Mutational analysis of a minibinder against a Bacteroidales HTH luxR-type domain-containing protein

Target sequence: MKDSYKEADRMYDVLCDEHHLFQMLSRFGIPLGFGEKNVREVCKESDVDVTTFLAVANYVKVGPEVASYYVDKISAAALTDYLKRAHSYFLDFQLPDIRRRLVSSINCSDANEVAFLILQFFDEFMRDVRHHMEAENNKMFKSVDRLLQGGSISDTQFLQFAHSNESFNHKLQELKNLIIKYYKGDGPNELLNMVLFDLFNCEEDLQLHRGVENDLFLPAVELLMERTKGQPLQKNENDESLSEREREIVICIARGMSNKDVADKLFISVNTVLTHRKNIFRKLDIHSISGLTIYAVVNGLITLDEIRDRK

Starting binder sequence: SRRERRIEELDAEINSLLEQYRQVRRAYKAAAGDDERQAELQAILNELAEQIRVAHRALIDAE

Backbone model:
């Protein structure tokens, strides 16, 4: 690609061309102070896969159209580390720092009751970001680690990761709108203006982060899953497969049956149904009825037509 | 236009909801020391906050 960064480019020039890359550099664990070294040399010294570094850098510079070139060449392990470090930055540094400045900025305003609403909107946004990123850290990235060690990721788990909720972007937009259009202070507020600057930068960084996840990481994981399907399964895997009774219950739930209806159909107690449901959700690492329904369809337990008929 | 009227209606709704929020917040502050009254007012504040969020979402979508 004509306008993309190359491994022979001087790292100084790459970073000066695109300032968003300074945070990316930290997420790869690459320190400053590299002098006149090129991208290849800097990545080698820091034990970073140069192709994965360039994939992210060129995603930022050029946009999502570069993804198809890189997806089969990048390291899922390197991207997992990158994404984990990004999550630590957002959760442990950036969002708490923005919150502290927001509190300082609104405490400088006399008797502005909307300030409490602004803080509430920010805290709801921060809670959603934390929930999303902790779920990825505790579930998706551990599943990818297992895949890289010779295990597997179920198609159901992968689809759930690919369809994860994006509502926190909406909450950030609503917060910015509230501050910019409807917060009436006593005059110019330099601290609040700096918070707004930080919120816009945070939004952009989160969008780039999600772009790397959706356009590079998840497709690379999907390709790795396809490659491992052609190999013998590792026999020392944890065997958390569903029992025949559990499969019957999954089918009933996917058809829209209540716990009582399932109990009546299968000739068991409602308490037994509840116990099986808990085990099924735990075994499949699924957190919703819609996720369980997807599992049932993908695994051939029920057809799409049966789901469309259950209204 | 129909879109411009919708945006104007949403802007007016947001300003009305914010004024209601201000009034209830002031009452909440004035009720310091009355835990039961403050809990009632907090529930109203929570409902208003949700209505304001929904109105903001609608406005952004209309723009």
């Amino acid at each position: 690609m004509k306008d993309s960064y190359k491994e022979a480019d001087r790292m100084y020039d790459v970073l000066c061309d695109e300032h968003h890359l300074f945070q990316m550099l930290s997420r790869f664990g690459i320190p400053l102070g590299f002098g006149e070294k090129n991208v290849r040399e800097v990545c080698k010294e820091s034990d970073v896969d140069v192709t994965t570094f360039l994939a992210v850098a060129n995603y930022v510079k050029v946009g999502p159209e570069v993804a198809s070139y890189y997806v089969d060449k990048i390291s899922a392990a390197a991207l997992t580390d990158y994404l984990k470090r990004a999550h630590s930055y957002f959760l442990d540094f950036q969002l708490p720092d923005i919150r502290r400045r927001l509190v300082s900025s609104i405490n400088c305003s006399d008797a502005n009751e909307v300030a409490f609403l602004i803080l509430q909107f920010f805290d709801e946004f921060m809670r959603d970001v934390r929930h999303h990123m902790e779920a990825e850290n505790n579930k998706m990235f551990k599943s990818v680690d297992r895949l890289l060690q010779g295990g597997s990721i179920s198609d159901t788990q992968f689809l759930q990761f690919a369809h994860s909720n994006e509502s926190f972007n909406h909450k950030l937009q609503e917060l910015k709108n509230l501050i910019i259009k409807y917060y009436k202070g006593d005059g110019p507020n330099e601290l609040l203006n700096m918070v707004l600057f930080d919120l816009f930068n945070c939004e952009e960084d989160l969008q780039l982060h999600r772009g790397v996840e959706n356009d590079l990481f998840l497709p690379a994981v999907e390709l790795l899953m396809e490659r491992t399907k052609g190999q013998p399964l590792q026999k020392n895997e944890n065997d958390e497969s569903l029992s025949e009774r559990e499969r019957e219950i999954v089918i009933c739930i996917a058809r829209g049956m209540s716990n009582k209806d399932v109990a009546d159909k299968l000739f068991i107690s409602v308490n037994t149904v509840l116990t099986h449901r808990k085990n099924i959700f735990r075994k499949l690492d699924i957190h919703s009825i819609s996720g369980l329904t997807i599992y049932a369809v993908v695994n051939g337990l029920i057809t799409l037509d049966e789901i469309r008929d259950r209204k | 236009s129909r879109r411009e009227r919708r945006i104007e209606e949403l802007d007016a709704e947001i300003n009305s909801l914010l004024e209601q929020y201000r009034q209830v917040r002031r009452a909440y502050k004035a009720a310091a020391g009355d835990d039961e009254r403050q809990a009632e007012l907090q529930a109203i504040l929570n409902e208003l906050a949700e209505q304001i969020r929904v109105a903001h979402r609608a406005l952004i979508d209309a723009e």

All structures and changes in binding described here were predicted by a computational model, and none was measured.

(1) The variant A49L/R53Y ranked far worse than the starting design, which remained the running best. On binder helix 2, R53 had formed salt bridges with target E124 and E174 while lying against F121 and K171, and A49 had only grazed target L117, Q120 and F121. The variant could not be placed reliably on the target. Tyrosine cannot replace arginine's charge between two glutamates, and leucine may have crowded position 49, but the two effects were not separated.

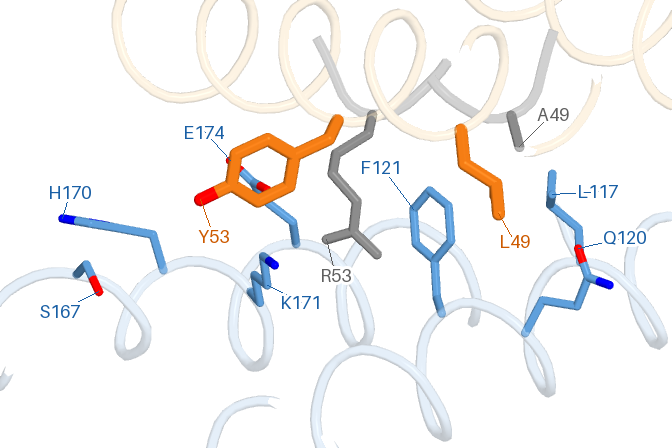
R53Y and A49L near target L117, Q120, F121 and E174, with old side chains in gray, new ones in orange and target residues in blue. Throughout, dashed lines are the polar contacts of just the one model drawn; a bond that most other predictions lack is treated as absent in the text.

(2) R26N/R53Y was predicted to be severely damaging. It removed two salt-bridging arginines: R26 on binder helix 1, paired with target E113, and R53, paired with target E124 and E174. Again no dependable binding mode emerged. As the mutation shared with variant 1, R53Y was the likelier cause, although it was never tested alone.

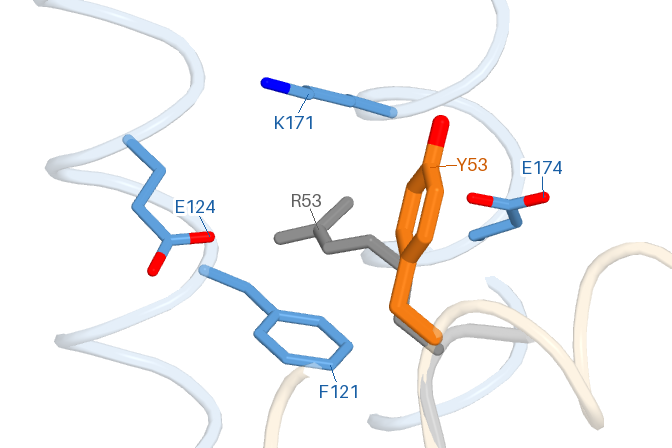
R53Y beside target F121, E124, K171 and E174.

(3) R57Q/E63D was expected to reduce affinity greatly. Binder R57 had rested on target H170, hydrogen-bonded to Q173 and formed a salt bridge with E174, while the binder's last residue, E63, had paired with target K181. The variant's placement was too uncertain to assign new contacts. Glutamine lacks the positive charge, and aspartate keeps the negative charge on a shorter side chain, so either ion pair could have suffered.

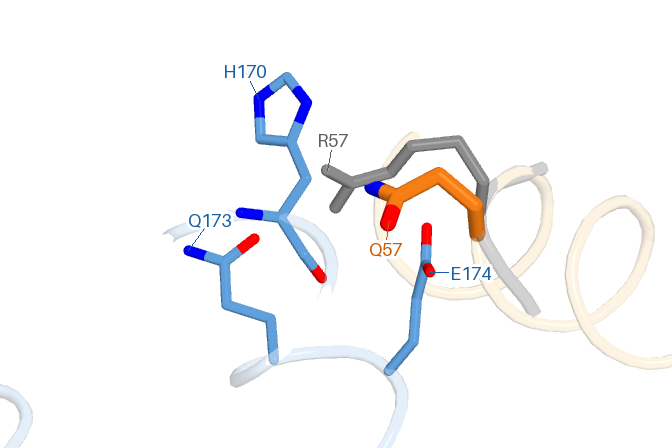
R57Q near target H170, Q173 and E174, with the variant laid onto the earlier design's pose.

(4) R22Q/I60V was predicted to be tolerated, ranking about level with the running best, and was not carried forward. Binder Q22 kept the arginine's contact with target E113 but lost V114. V60 only brushed target Q173, whereas isoleucine had covered Q173, E174 and N177. Elsewhere, the salt bridge to target E113 passed from binder R26 to R25, binder R57 lost its hydrogen bond to target Q173, and binder L18 gained contacts with target V114 and L178. These gains and losses may have cancelled out.

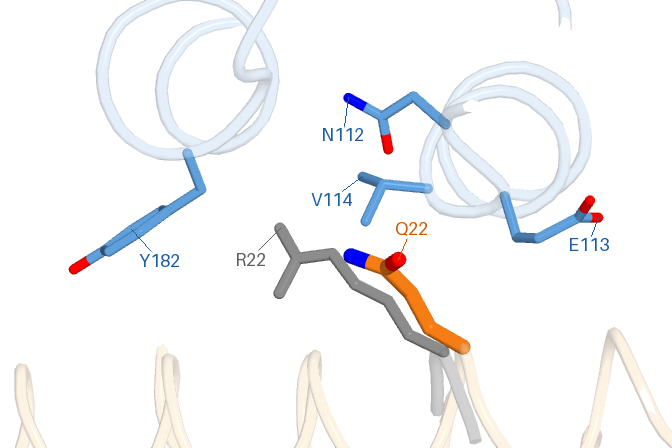
R22Q with target N112, E113, V114 and Y182.

(5) Y21F/H56L was expected to be a much stronger binder and became the running best. On binder helix 2, H56 had sat among target E174, N177, L178 and Y182, with a hydrogen bond to N177. Leucine gave up that bond, kept those neighbours and also reached target F121. On helix 1, F21 retained the tyrosine's contact with target L117 and added E113, which also gained a salt bridge from binder K29. A nonpolar side chain plausibly suited the patch of target F121, L178 and Y182 better than histidine, though this variant could not apportion the credit.

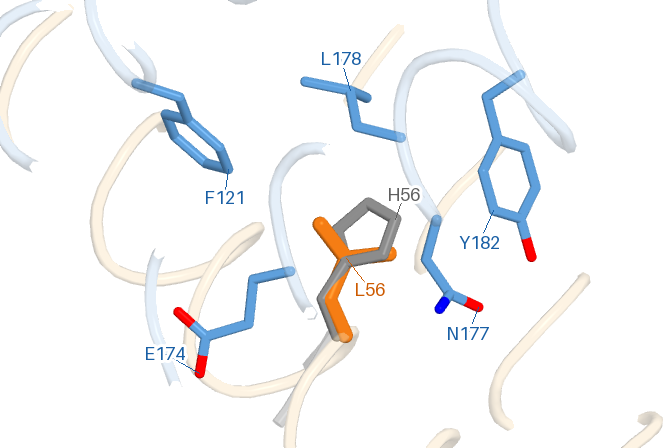
H56L among target F121, E174, N177, L178 and Y182.

(6) D11V/E63W, made on the new running best, was expected to hurt binding substantially. Binder D11 on helix 1 had hydrogen-bonded to target Y182, and binder E63 had formed the salt bridge with target K181. No reliable complex was obtained. Neither valine nor tryptophan can stand in for a carboxylate, which suggested that at least one of these polar interactions mattered.

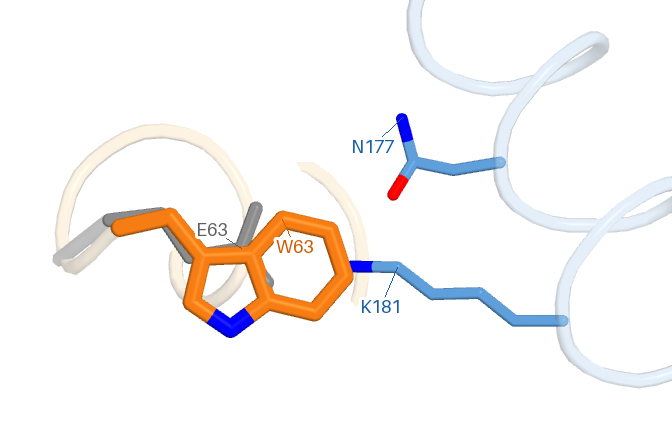
E63W near target N177 and K181, with the variant superimposed on the earlier design's pose.

(7) I14L/L18Y ranked far below the running best. Both helix 1 positions touched target Y182 before and after mutation, and binder Y18 additionally reached target V114. The contacts therefore did not explain the drop. One possibility is that the bulkier ring or the altered branching fitted poorly around target Y182.

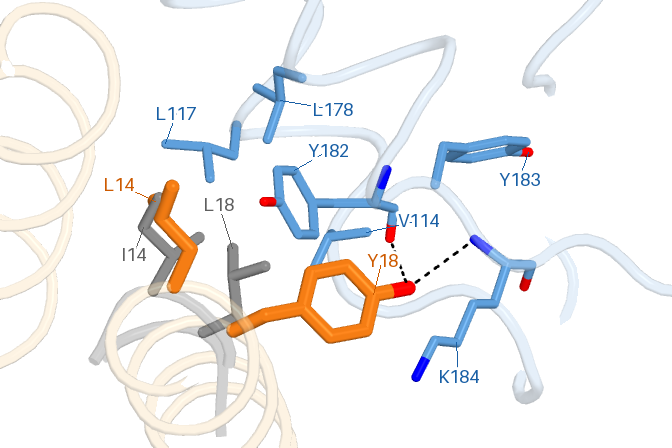
L18Y and I14L near target V114, L117, L178 and Y182.

(8) For I14Y/F21K, a large loss of affinity was predicted. Binder I14 had lain against target Y182, and binder F21 against target E113 and L117, but the variant had no well-defined position on the target. Lysine would put a charge beside nonpolar L117, and tyrosine might be too large for position 14. Either could have been responsible.

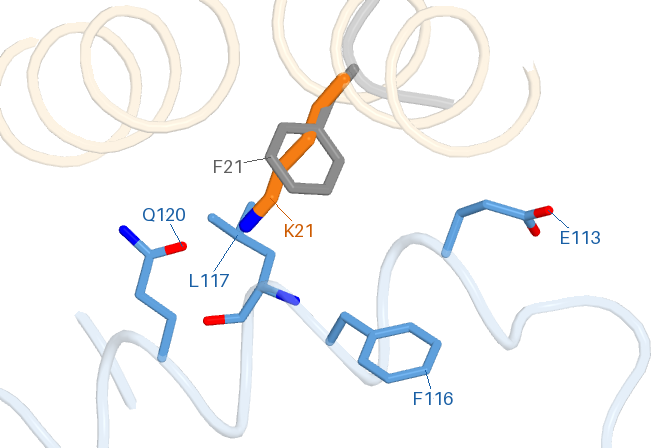
F21K near target E113, F116, L117 and Q120, with the variant overlaid on the earlier design's pose.

(9) R22M/R26M was expected to leave affinity essentially unchanged and was not retained. In the running best, binder R22 touched target E113 and R26 only skimmed it. M22 contacted both target E113 and V114, while M26 made no persistent contact. Binder L18 also gained target V114 and L178, and binder L59 gained target Y182. These two helix 1 charges thus appeared dispensable in this background.

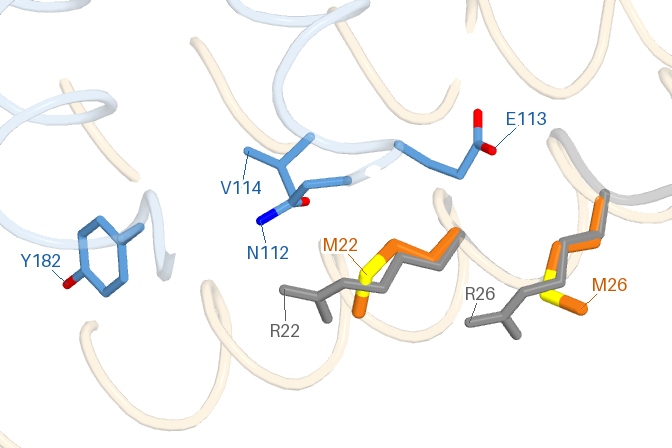
R22M and R26M with target N112, E113, V114 and Y182.

(10) L18I/I60L was expected to be a weaker binder than the running best. Binder I18 still met target Y182, and binder L60 met target Q173, E174 and N177 just as isoleucine had, so the contacts offered no explanation. Because both mutations preserve size and hydrophobicity, side-chain shape or helix preference may have mattered at one or both sites.

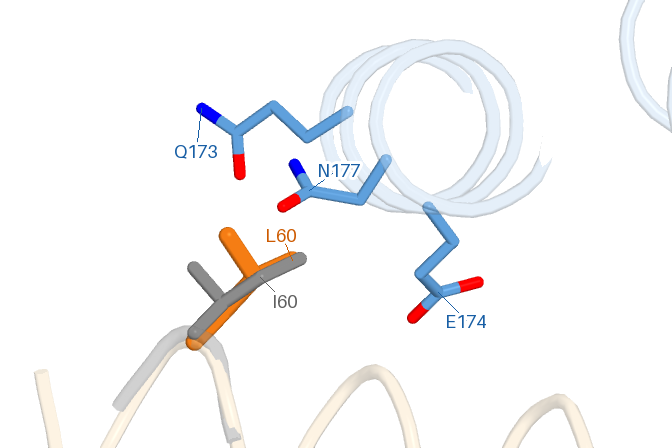
I60L beside target Q173, E174 and N177.

(11) R25A/L56M was predicted to be damaging. Shortening binder R25 kept its contact with target E113 but lost F116. Binder M56 stayed against target E174, N177, L178 and Y182 but lacked leucine's contact with F121. Each mutation thus gave up an aromatic partner, and either loss could account for the result.

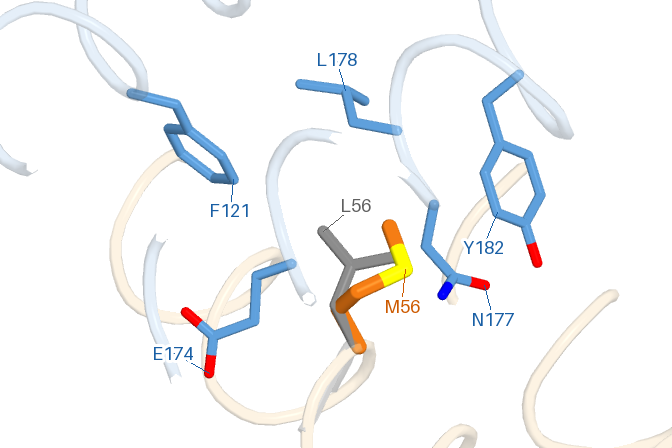
L56M among target F121, E174, N177, L178 and Y182.

(12) I60S/E63R was expected to reduce affinity sharply. Binder S60 made only glancing contact with target Q173 and N177, where isoleucine had packed against both and E174. R63 replaced the salt bridge to target K181 with a nearby like charge. Since reduced packing at position 60 had been tolerated in variant 4, repulsion was a plausible main cause, although serine's polarity and low helix propensity may have contributed.

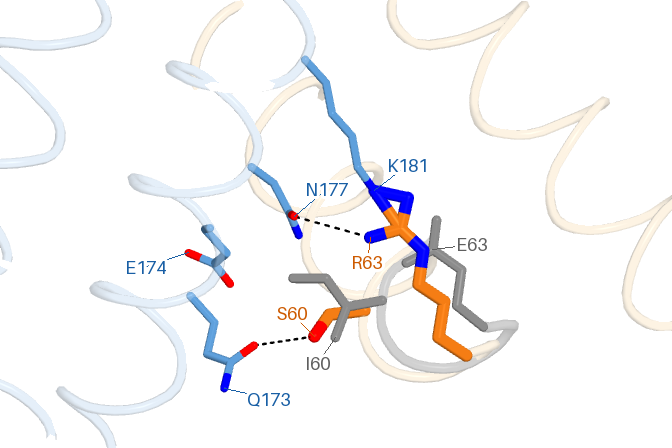
I60S and E63R near target Q173, E174, N177 and K181.

(13) L56E/E63W ranked much worse than the running best. Binder L56 had been surrounded by target F121, E174, N177, L178 and Y182, and binder E63 had paired with target K181. The model found no trustworthy arrangement for the variant. Glutamate would bring a negative charge into a partly nonpolar site next to target E174, and tryptophan would remove the terminal ion pair, so both were probably unfavourable.

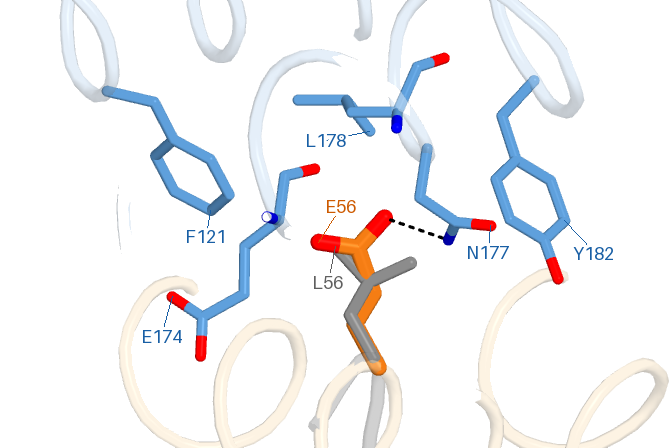
L56E with target F121, E174, N177, L178 and Y182.

(14) F21Y/A32G was expected to enhance affinity and became the running best, with L56 retained. The restored binder Y21 touched target L117 but no longer E113, and the salt bridge from binder K29 to target E113 disappeared. Position 32, in the binder's loop, had no lasting target contact as either alanine or glycine. The contacts did not account for the gain, though glycine may have eased the turn between the helices. The result also suggested that variant 5 had owed more to H56L than to Y21F.

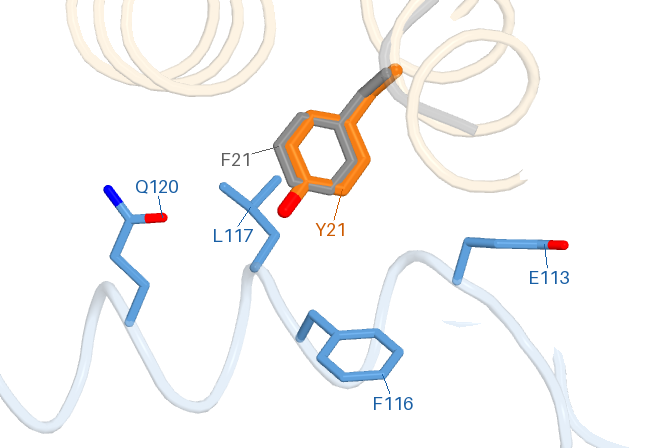
F21Y beside target E113, F116, L117 and Q120.

(15) R53H/E63L was expected to hurt binding and was not kept. Binder H53 still touched target F121, but it lost K171 and made hydrogen bonds in place of the salt bridges to E124 and E174. Binder L63 scarcely reached target K181, the glutamate's former partner. A new contact between binder I52 and target F121 apparently did not offset the lost ion pairs.

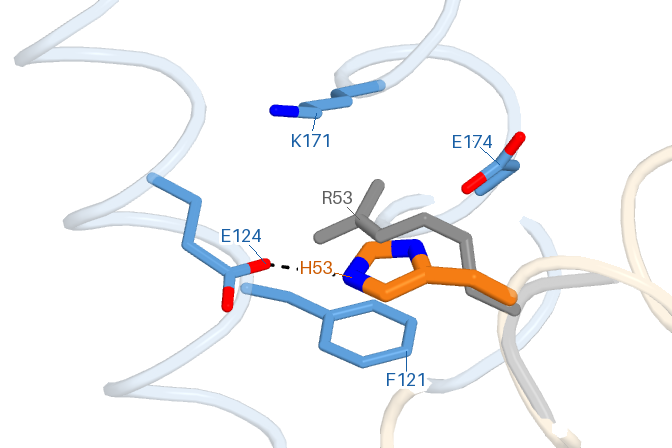
R53H beside target F121, E124, K171 and E174.

The best design overall was variant 14, which differed from the start by A32G/H56L, ranked far better than it and had a confidently predicted interface.

Final binder sequence: SRRERRIEELDAEINSLLEQYRQVRRAYKAAGGDDERQAELQAILNELAEQIRVALRALIDAE

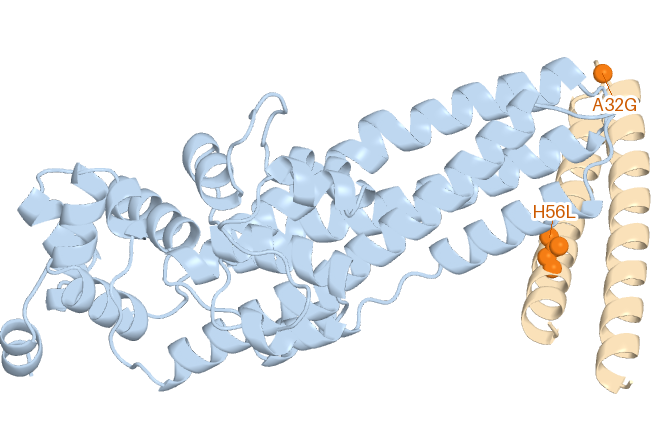
The whole final complex, with the target in pale blue, the binder in pale orange and the side chains that differ from the start as orange spheres.

Taken together, the predictions favoured a nonpolar centre flanked by complementary charges, although mutations were always paired and single-position preferences remain inferences. At binder position 56 they favoured leucine, facing target F121 and Y182, over histidine, methionine or glutamate. Around it, the best design kept binder Y21 and I52 on target L117, binder I14, N15 and L18 on target Y182, binder R25 on target E113 and F116, and binder I60 on target Q173, E174 and N177. The favoured polar residues were binder R53 and R57 at the acidic patch of target E124 and E174, binder E63 opposite target K181, and binder D11 hydrogen-bonded to target Y182. Binder positions 22 and 26 accepted uncharged side chains, and glycine was compatible with the loop at 32. The predictions argued against removing the charges at binder positions 11, 53, 57 or 63, placing a positive charge beside target K181, introducing charge at binder 21 or 56, and enlarging or reshaping the aliphatic side chains at binder 14 and 18.